# Side-chain replacements in a minibinder against 2-C-methyl-D-erythritol 2,4-cyclodiphosphate synthase

The target is bacterial 2-C-methyl-D-erythritol 2,4-cyclodiphosphate synthase.

Target sequence: MNRDCRVGIGYDIHPLVEGRPLVLGGVEVPFSKGLYGHSDADVLIHALCDAILGALGEGDIGEHFPDDDERYEGVSSLELLRKVAGILAARGLRLVNADCIVHAEEPKISPFKNDMRERIAEVLGVDKSLVSVKATRGEGLGPIGEGSAIAAQAVVLIEAMNDNARGA

Starting binder: GKSEKEILLEERDAENTKLVEELLAELKKDRSPEPAAYYQRYKELFIEYNKQDKAEDVDGMQAVLDEMQELKEKVKQ

The predicted pose of the binder on its target:
Amino acid sequence: MNRDCRVGIGYDIHPLVEGRPLVLGGVEVPFSKGLYGHSDADVLIHALCDAILGALGEGDIGEHFPDDDERYEGVSSLELLRKVAGILAARGLRLVNADCIVHAEEPKISPFKNDMRERIAEVLGVDKSLVSVKATRGEGLGPIGEGSAIAAQAVVLIEAMNDNARGA
Amino acid sequence: GKSEKEILLEERDAENTKLVEELLAELKKDRSPEPAAYYQRYKELFIEYNKQDKAEDVDGMQAVLDEMQELKEKVKQ
């Protein structure tokens, strides 16, 4: 068993507003509202980035991709995840698995989970079976339950790559 | 356990998931002159499905799923 394993956790929440597309896990989900933010406001991808950076001990997404940095204006959140995957690889570490929850009262997320898993797995360079996306509702409670926001959580496990992957 | 209504709602949700996955796969292949029109109709139907689901209107949910199935067949032609 590999002893050099690290766990990271991420959480993000964005308000729902009229007139924006809803993007989650890199997938457009049809809805009357979308998430507000500088990027495509993909709350699931942001939570994943935080989880990976946290497992690395490299801070959070805001430290790496500041809201006032014009280089990241309008960038797809999947590109941010790709950059985080690069940091992971440069440290000689790889993703073991990711387990994610999307908190949304509406719309139904289930039809898009497989596409989300595929997009995330492609960016992270792992088999889709190592990425889990689950959904739960707010049950009418709080900003999620009232339909005012969508949140996401992510937990990741990372481990050291073998010497072959590092050119040893 | 589960009530008859809960079972019916879950059956529609499972059908919706399968049908949306299949429809999106077909839309990615669509080579028609107006692929945006089919994509737009799909979005309308999914939004309507969620309205019927929120109302727990099992018959309304089924009616939308039937239309999604018809759309899928049109896209496959």
């Amino acid at each position: 068993m590999n002893r050099d394993c690290r766990v990271g956790i991420g959480y993000d929440i964005h308000p729902l507003v009229e007139g924006r597309p809803l993007v989650l896990g890199g997938v457009e989900v049809p809805f009357s509202k979308g998430l507000y933010g500088h990027s495509d406001a993909d709350v699931l991808i942001h939570a994943l980035c935080d989880a990976i950076l946290g497992a690395l001990g490299e801070g959070d997404i805001g430290e790496h991709f500041p809201d006032d940095d014009e280089r990241y204006e309008g960038v797809s959140s999947l590109e941010l995840l790709r950059k985080v995957a690069g940091i992971l690889a440069a440290r000689g570490l790889r993703l073991v698995n990711a387990d994610c929850i999307v908190h949304a009262e509406e719309p139904k997320i289930s039809p898009f989970k497989n596409d989300m898993r595929e997009r995330i797995a492609e960016v992270l360079g792992v088999d889709k079976s190592l990425v889990s996306v689950k959904a739960t509702r707010g049950e009418g409670l709080g900003p999620i339950g009232e339909g005012s926001a969508i949140a996401a959580q992510a937990v990741v496990l990372i481990e050291a790559m073998n010497d072959n992957a590092r050119g040893a | 356990g589960k009530s008859e209504k809960e079972i019916l709602l879950e059956e529609r949700d499972a059908e919706n998931t399968k049908l949306v996955e299949e429809l999106l796969a077909e839309l990615k292949k669509d080579r028609s002159p107006e692929p945006a029109a089919y994509y737009q109709r799909y979005k309308e139907l999914f939004i309507e499905y969620n309205k019927q689901d929120k109302a727990e209107d099992v018959d309304g949910m089924q009616a939308v799923l039937d239309e999604m199935q018809e759309l899928k067949e049109k896209v496959k032609q």

All structures and binding effects described here are computed, and none has been measured.

## Mutant 1

Replacing Leu24 with Arg in the binder's first helix greatly improves predicted binding, and this mutant becomes the parent for further replacements. Leucine rests against target Phe112. Arginine keeps that contact and adds a salt bridge to target Asp115, probably because its long hydrocarbon stem and charged tip suit an aromatic ring beside an acid.

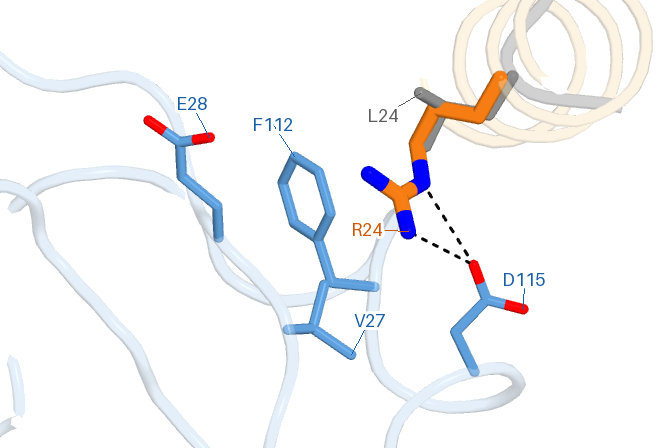
Leu24 to Arg near target Phe112 and Asp115, with the old side chain gray, the new one orange and target residues blue. In every panel, a dashed line is a polar contact in that particular model; the text follows the consensus of the predictions, so the two can differ.

## Mutant 2

With Arg24 changed to Lys, predicted affinity decreases, so arginine stays. Lysine still reaches target Phe112 and Asp115 and adds a hydrogen bond to the backbone of target Pro111. However, binder Tyr39 loses its hydrogen bond to target Glu28. Positive charge alone evidently does not reproduce arginine's effect.

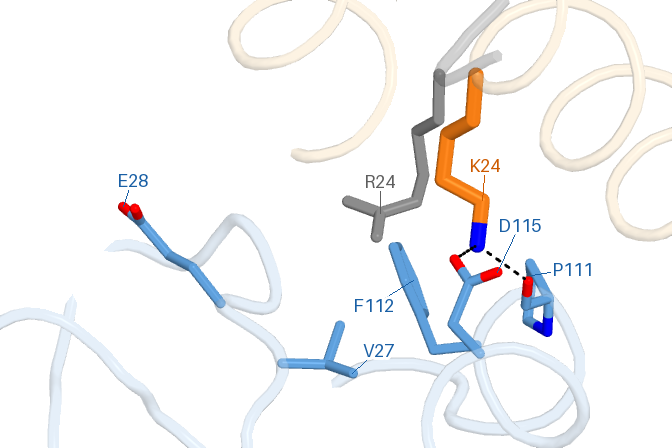
Arg24 to Lys, with target Pro111, Phe112 and Asp115.

## Mutant 3

Combining Arg24 to Gln, Tyr39 to Arg, Ile47 to Thr and Asp53 to Glu sharply reduces predicted binding, and the parent is kept. No reliable complex emerges. The original residues engage target Phe112 and Asp115, Glu28, Pro30 and Phe31, and Lys108, respectively, so the loss cannot be assigned to one site.

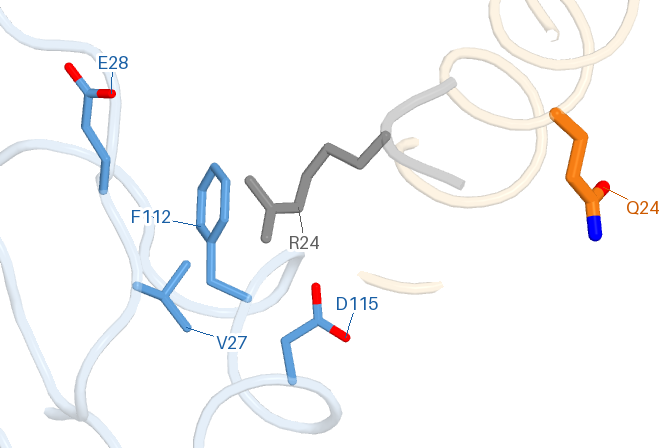
Arg24 to Gln, overlaid on the parent's pose beside target Phe112 and Asp115.

## Mutant 4

Asn50 to Gln, in the second helix, leaves predicted binding essentially unchanged and is not adopted. Either amide touches target Pro107 and hydrogen-bonds to the backbone of target Lys108, while binder Asp13 loses its packing against that lysine. The extra length brings no apparent benefit.

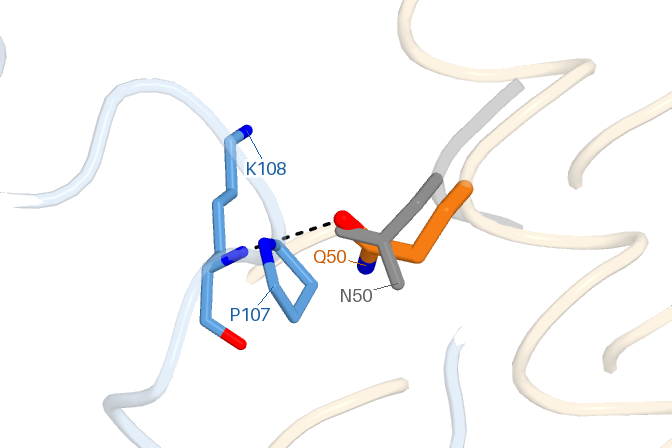
Asn50 to Gln, with target Pro107 and Lys108.

## Mutant 5

The Tyr39 to Arg mutant is predicted to bind much more weakly and is set aside. Tyrosine, in the second helix, hydrogen-bonds to target Glu28. Arginine could in principle pair with that acid, but the binder's placement becomes uncertain. The rigid ring may position a donor better than a flexible chain does.

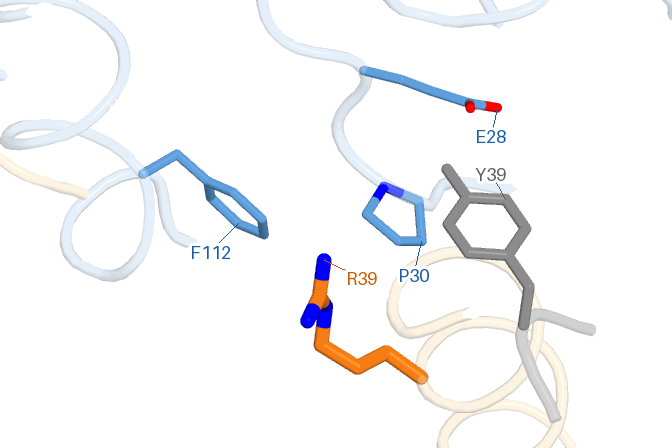
Tyr39 to Arg, superimposed on the parent's pose near target Glu28, Pro30 and Phe112.

## Mutant 6

Changing Arg24 to Ile causes a large drop in predicted affinity, and the parent stands. Isoleucine cannot form the salt bridge to target Asp115, which may contribute, although no dependable binding arrangement is available to inspect.

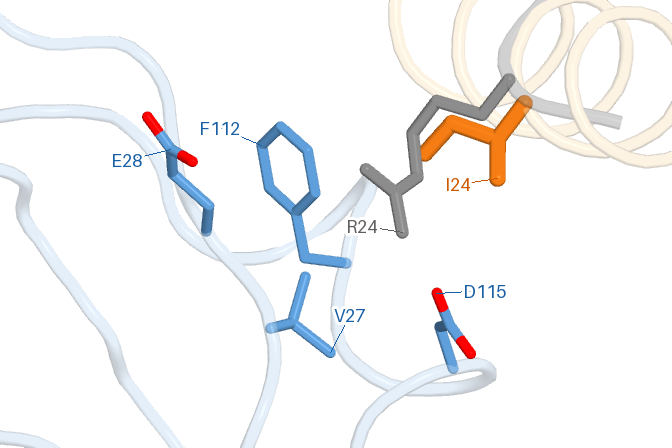
Arg24 to Ile, near target Phe112 and Asp115.

## Mutant 7

Asn16 to Leu improves predicted binding and yields the new parent. Asparagine at this first-helix position only grazes target Pro111, whereas leucine lies against both that ring and target Lys108. Covering the proline and the lysine's nonpolar stem plausibly outweighs the lost packing between binder Lys54 and target Glu106.

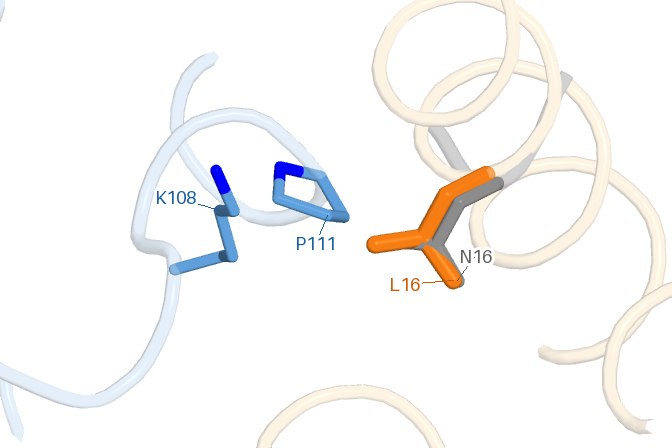
Asn16 to Leu, with target Lys108 and Pro111.

## Mutant 8

A mutant carrying Asp13 to Asn, Glu21 to Lys, Arg24 to Phe and Phe46 to Arg scores far below the parent in predicted binding and is dropped. It has no trustworthy docked structure. The replacements remove the charges that pair with target Lys108 and Asp115 and alter the hydrogen-bond partner of target Asn114. They also put a charge where Phe46 covers target Pro30, Pro107, Lys108 and Phe112. Their individual effects are unresolved.

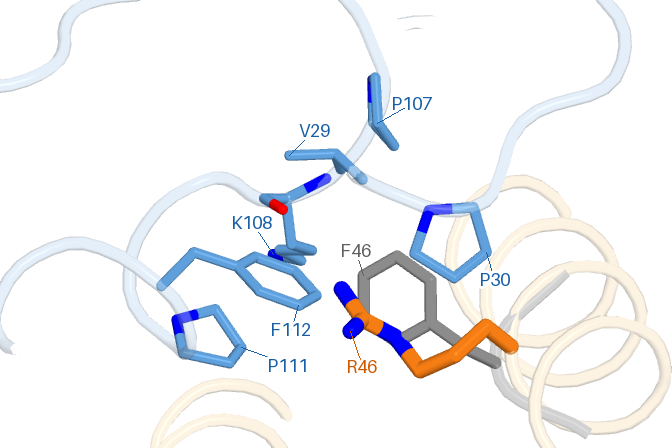
Phe46 to Arg, overlaid on the parent's pose among target Pro30, Pro107, Lys108 and Phe112.

## Mutant 9

Together, Glu4 to Arg, Arg24 to Val, Glu34 to Asn and Asn50 to Thr leave predicted affinity about the same, so the parent remains. Binder positions 4 and 34 make no lasting target contact. Val24 gives up target Phe112 and only brushes Asp115. Thr50 trades the backbone hydrogen bond for contact with target Phe31 and Glu106, while keeping Pro107. Binder Phe46 and Asp53 stop packing against target Lys108. A gain at position 50 may offset a loss at 24.

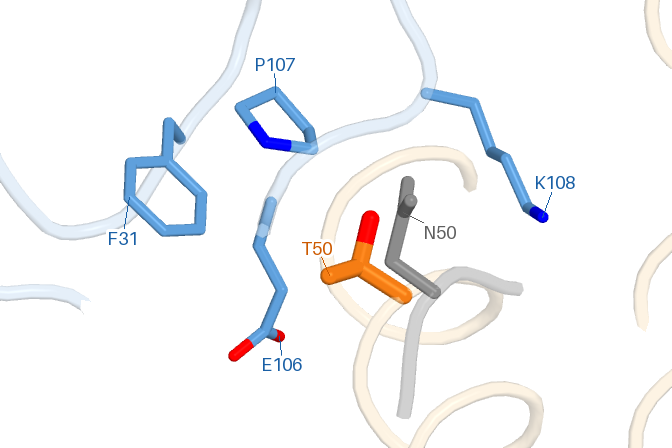
Asn50 to Thr, with target Phe31, Glu106, Pro107 and Lys108.

## Mutant 10

Arg24 to Lys, now in the Leu16 parent, strongly reduces predicted binding and is not retained. Lysine preserves the contacts with target Phe112 and Asp115. Elsewhere, binder Lys28 loses its salt bridge to Asp115, and binder Tyr39 again loses its hydrogen bond to target Glu28. Arginine may support these surrounding interactions better than lysine does.

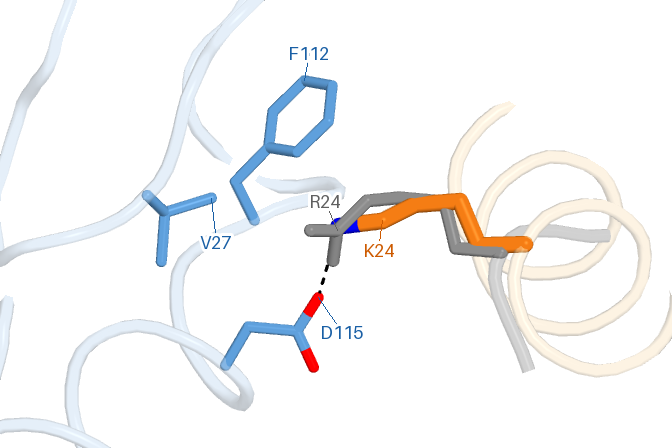
Arg24 to Lys, beside target Val27, Phe112 and Asp115.

## Mutant 11

With Lys28 to Arg, Gln40 to Lys, Arg41 to Lys and Asn50 to Thr, predicted affinity increases, and the whole set passes into the new parent. Binder Arg28, in the first helix, maintains the salt bridge to target Asp115. Positions 40 and 41 have no persistent target contact before or after. Thr50 again meets target Phe31, Glu106 and Pro107 in place of the backbone hydrogen bond, and binder Asp53 loses packing against target Lys108. This comparison alone cannot apportion the gain.

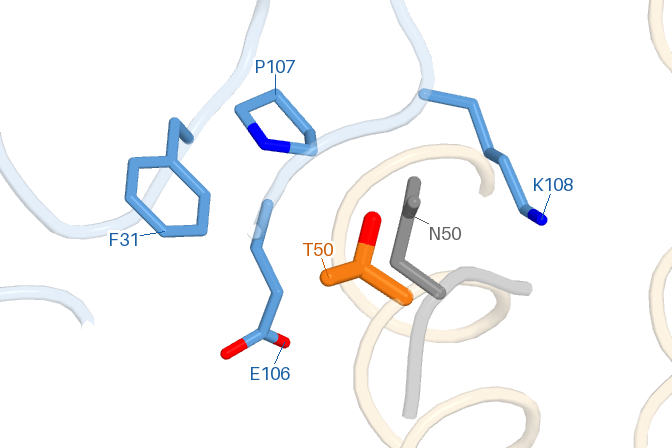
Asn50 to Thr, shown against target Phe31, Glu106, Pro107 and Lys108.

## Mutant 12

The Thr17 to Leu mutant is predicted to bind more weakly, so threonine is kept. From the first helix, threonine contacts target Ser110 and Pro111, whereas leucine touches only Ser110. The larger side chain seems to fit poorly against the proline.

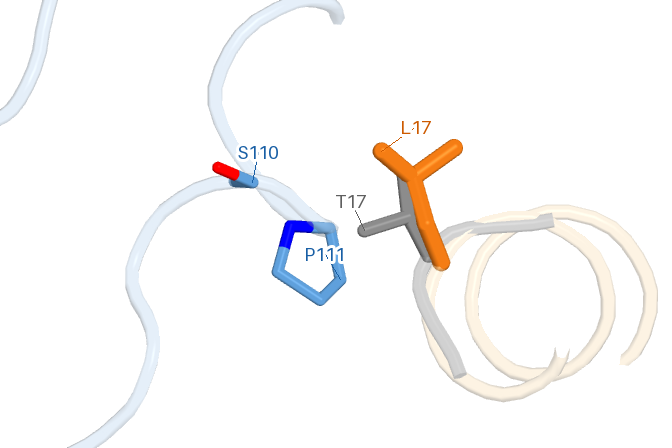
Thr17 to Leu, with target Ser110 and Pro111.

## Mutant 13

Reverting Thr50 to Asn reduces predicted binding, and the parent is retained. The hydrogen bond to the backbone of target Lys108 returns, as does binder Asp53's packing against that residue, but position 50 loses target Phe31 and Glu106. This single replacement shows that threonine contributes to the parent's predicted affinity, probably because its branched, partly nonpolar shape suits the site.

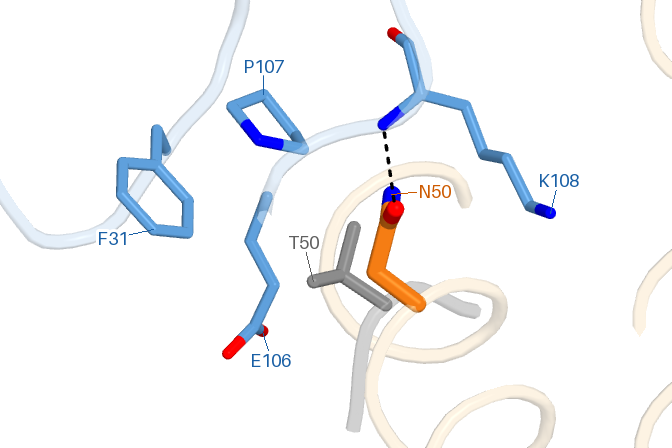
Thr50 to Asn, with target Phe31, Glu106, Pro107 and Lys108.

## Mutant 14

Predicted affinity falls steeply with Leu9 to Arg, Leu16 to Asp, Arg24 to Ile and Glu67 to Gln, and none is carried forward. The modelled complex is too uncertain to interpret. In the parent, positions 9 and 67 make no stable target contact. Likelier causes are the charge introduced beside target Pro111 and the isoleucine, which was unfavorable alone in mutant 6.

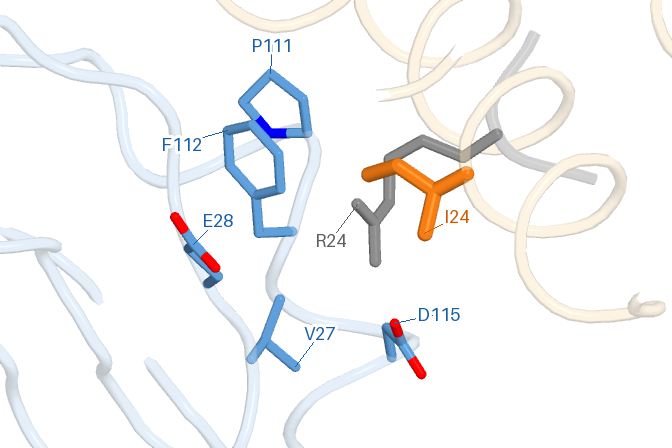
Arg24 to Ile, with target Pro111, Phe112 and Asp115.

## Mutant 15

Arg24 to Ile, Arg28 to Lys, Thr50 to Asn and Asp57 to Ser together greatly reduce predicted binding, leaving the parent in place. Ile24 touches target Phe112 but lacks the salt bridge to Asp115. Binder Lys28 keeps its own bridge but sits near the like charge of target Arg119. Asn50 repeats the exchange seen in mutant 13, and binder Tyr39 loses its bond to target Glu28. Loop position 57 has no steady partner on the target. Several losses probably add up.

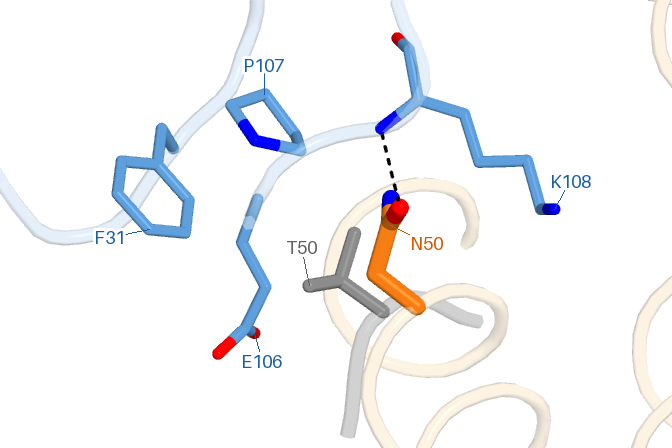
Thr50 to Asn, among target Phe31, Glu106, Pro107 and Lys108.

## Mutant 16

The Asp13 to Pro mutant is predicted to bind far more weakly and is not adopted. Aspartate lies against target Lys108 and forms a salt bridge with it, whereas the mutant has no credible bound arrangement. Proline removes the charge and may also distort the first helix.

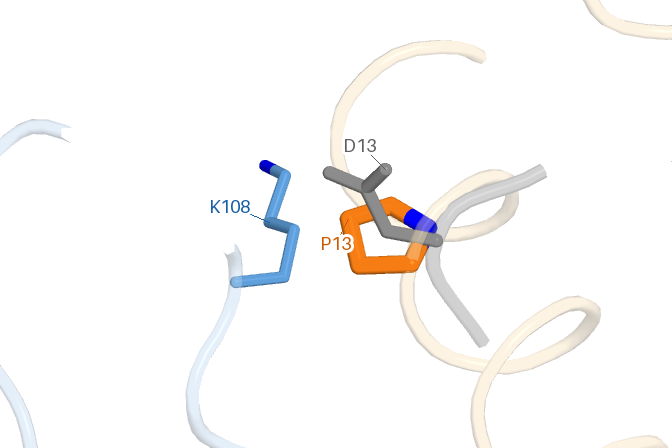
Asp13 to Pro, superimposed on the parent's pose beside target Lys108.

## Final design and target preferences

Mutant 11 is the best design overall, with a confidently modelled interface and much higher predicted affinity than the starting binder. It carries Leu16, Arg24, Arg28, Lys40, Lys41 and Thr50.

Final binder: GKSEKEILLEERDAELTKLVEELRAELRKDRSPEPAAYYKKYKELFIEYTKQDKAEDVDGMQAVLDEMQELKEKVKQ

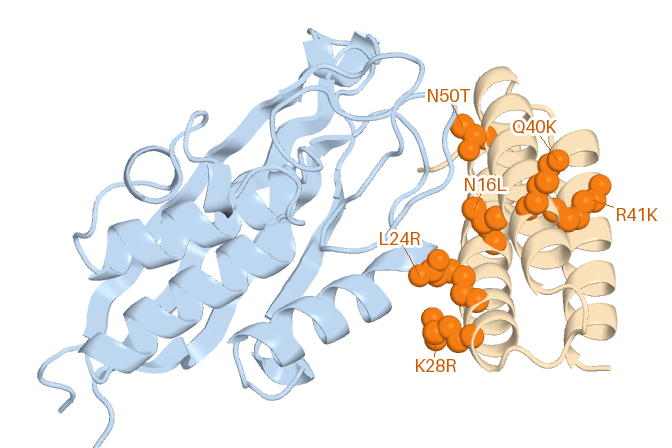
The final complex, with the target pale blue, the binder pale orange and side chains that differ from the start as orange spheres.

The predictions favor nonpolar coverage of the target's prolines and phenylalanines. Binder Leu16, the compact Thr17 and Val20 cover target Pro111. Binder Tyr42, Phe46 and Ile47 gather around target Pro30, and Thr50 suits target Phe31 and Pro107 better than asparagine does.

Complementary polar groups complete the modelled interface. Binder Arg24 and Arg28 pair with target Asp115, binder Asp13 and Asp53 with target Lys108, and binder Lys54 with target Glu106. Binder Tyr39 and Lys43 engage target Glu28, and binder Glu21 hydrogen-bonds to target Asn114. Single replacements support Asp13, Leu16, Thr17, Arg24, Tyr39 and Thr50, while the other assignments rest mainly on modelled contacts.

At binder position 24, the predictions favor arginine over leucine, lysine or isoleucine, although valine is tolerated in one combination that includes Thr50. They also argue against proline at 13, leucine at 17 and arginine at 39.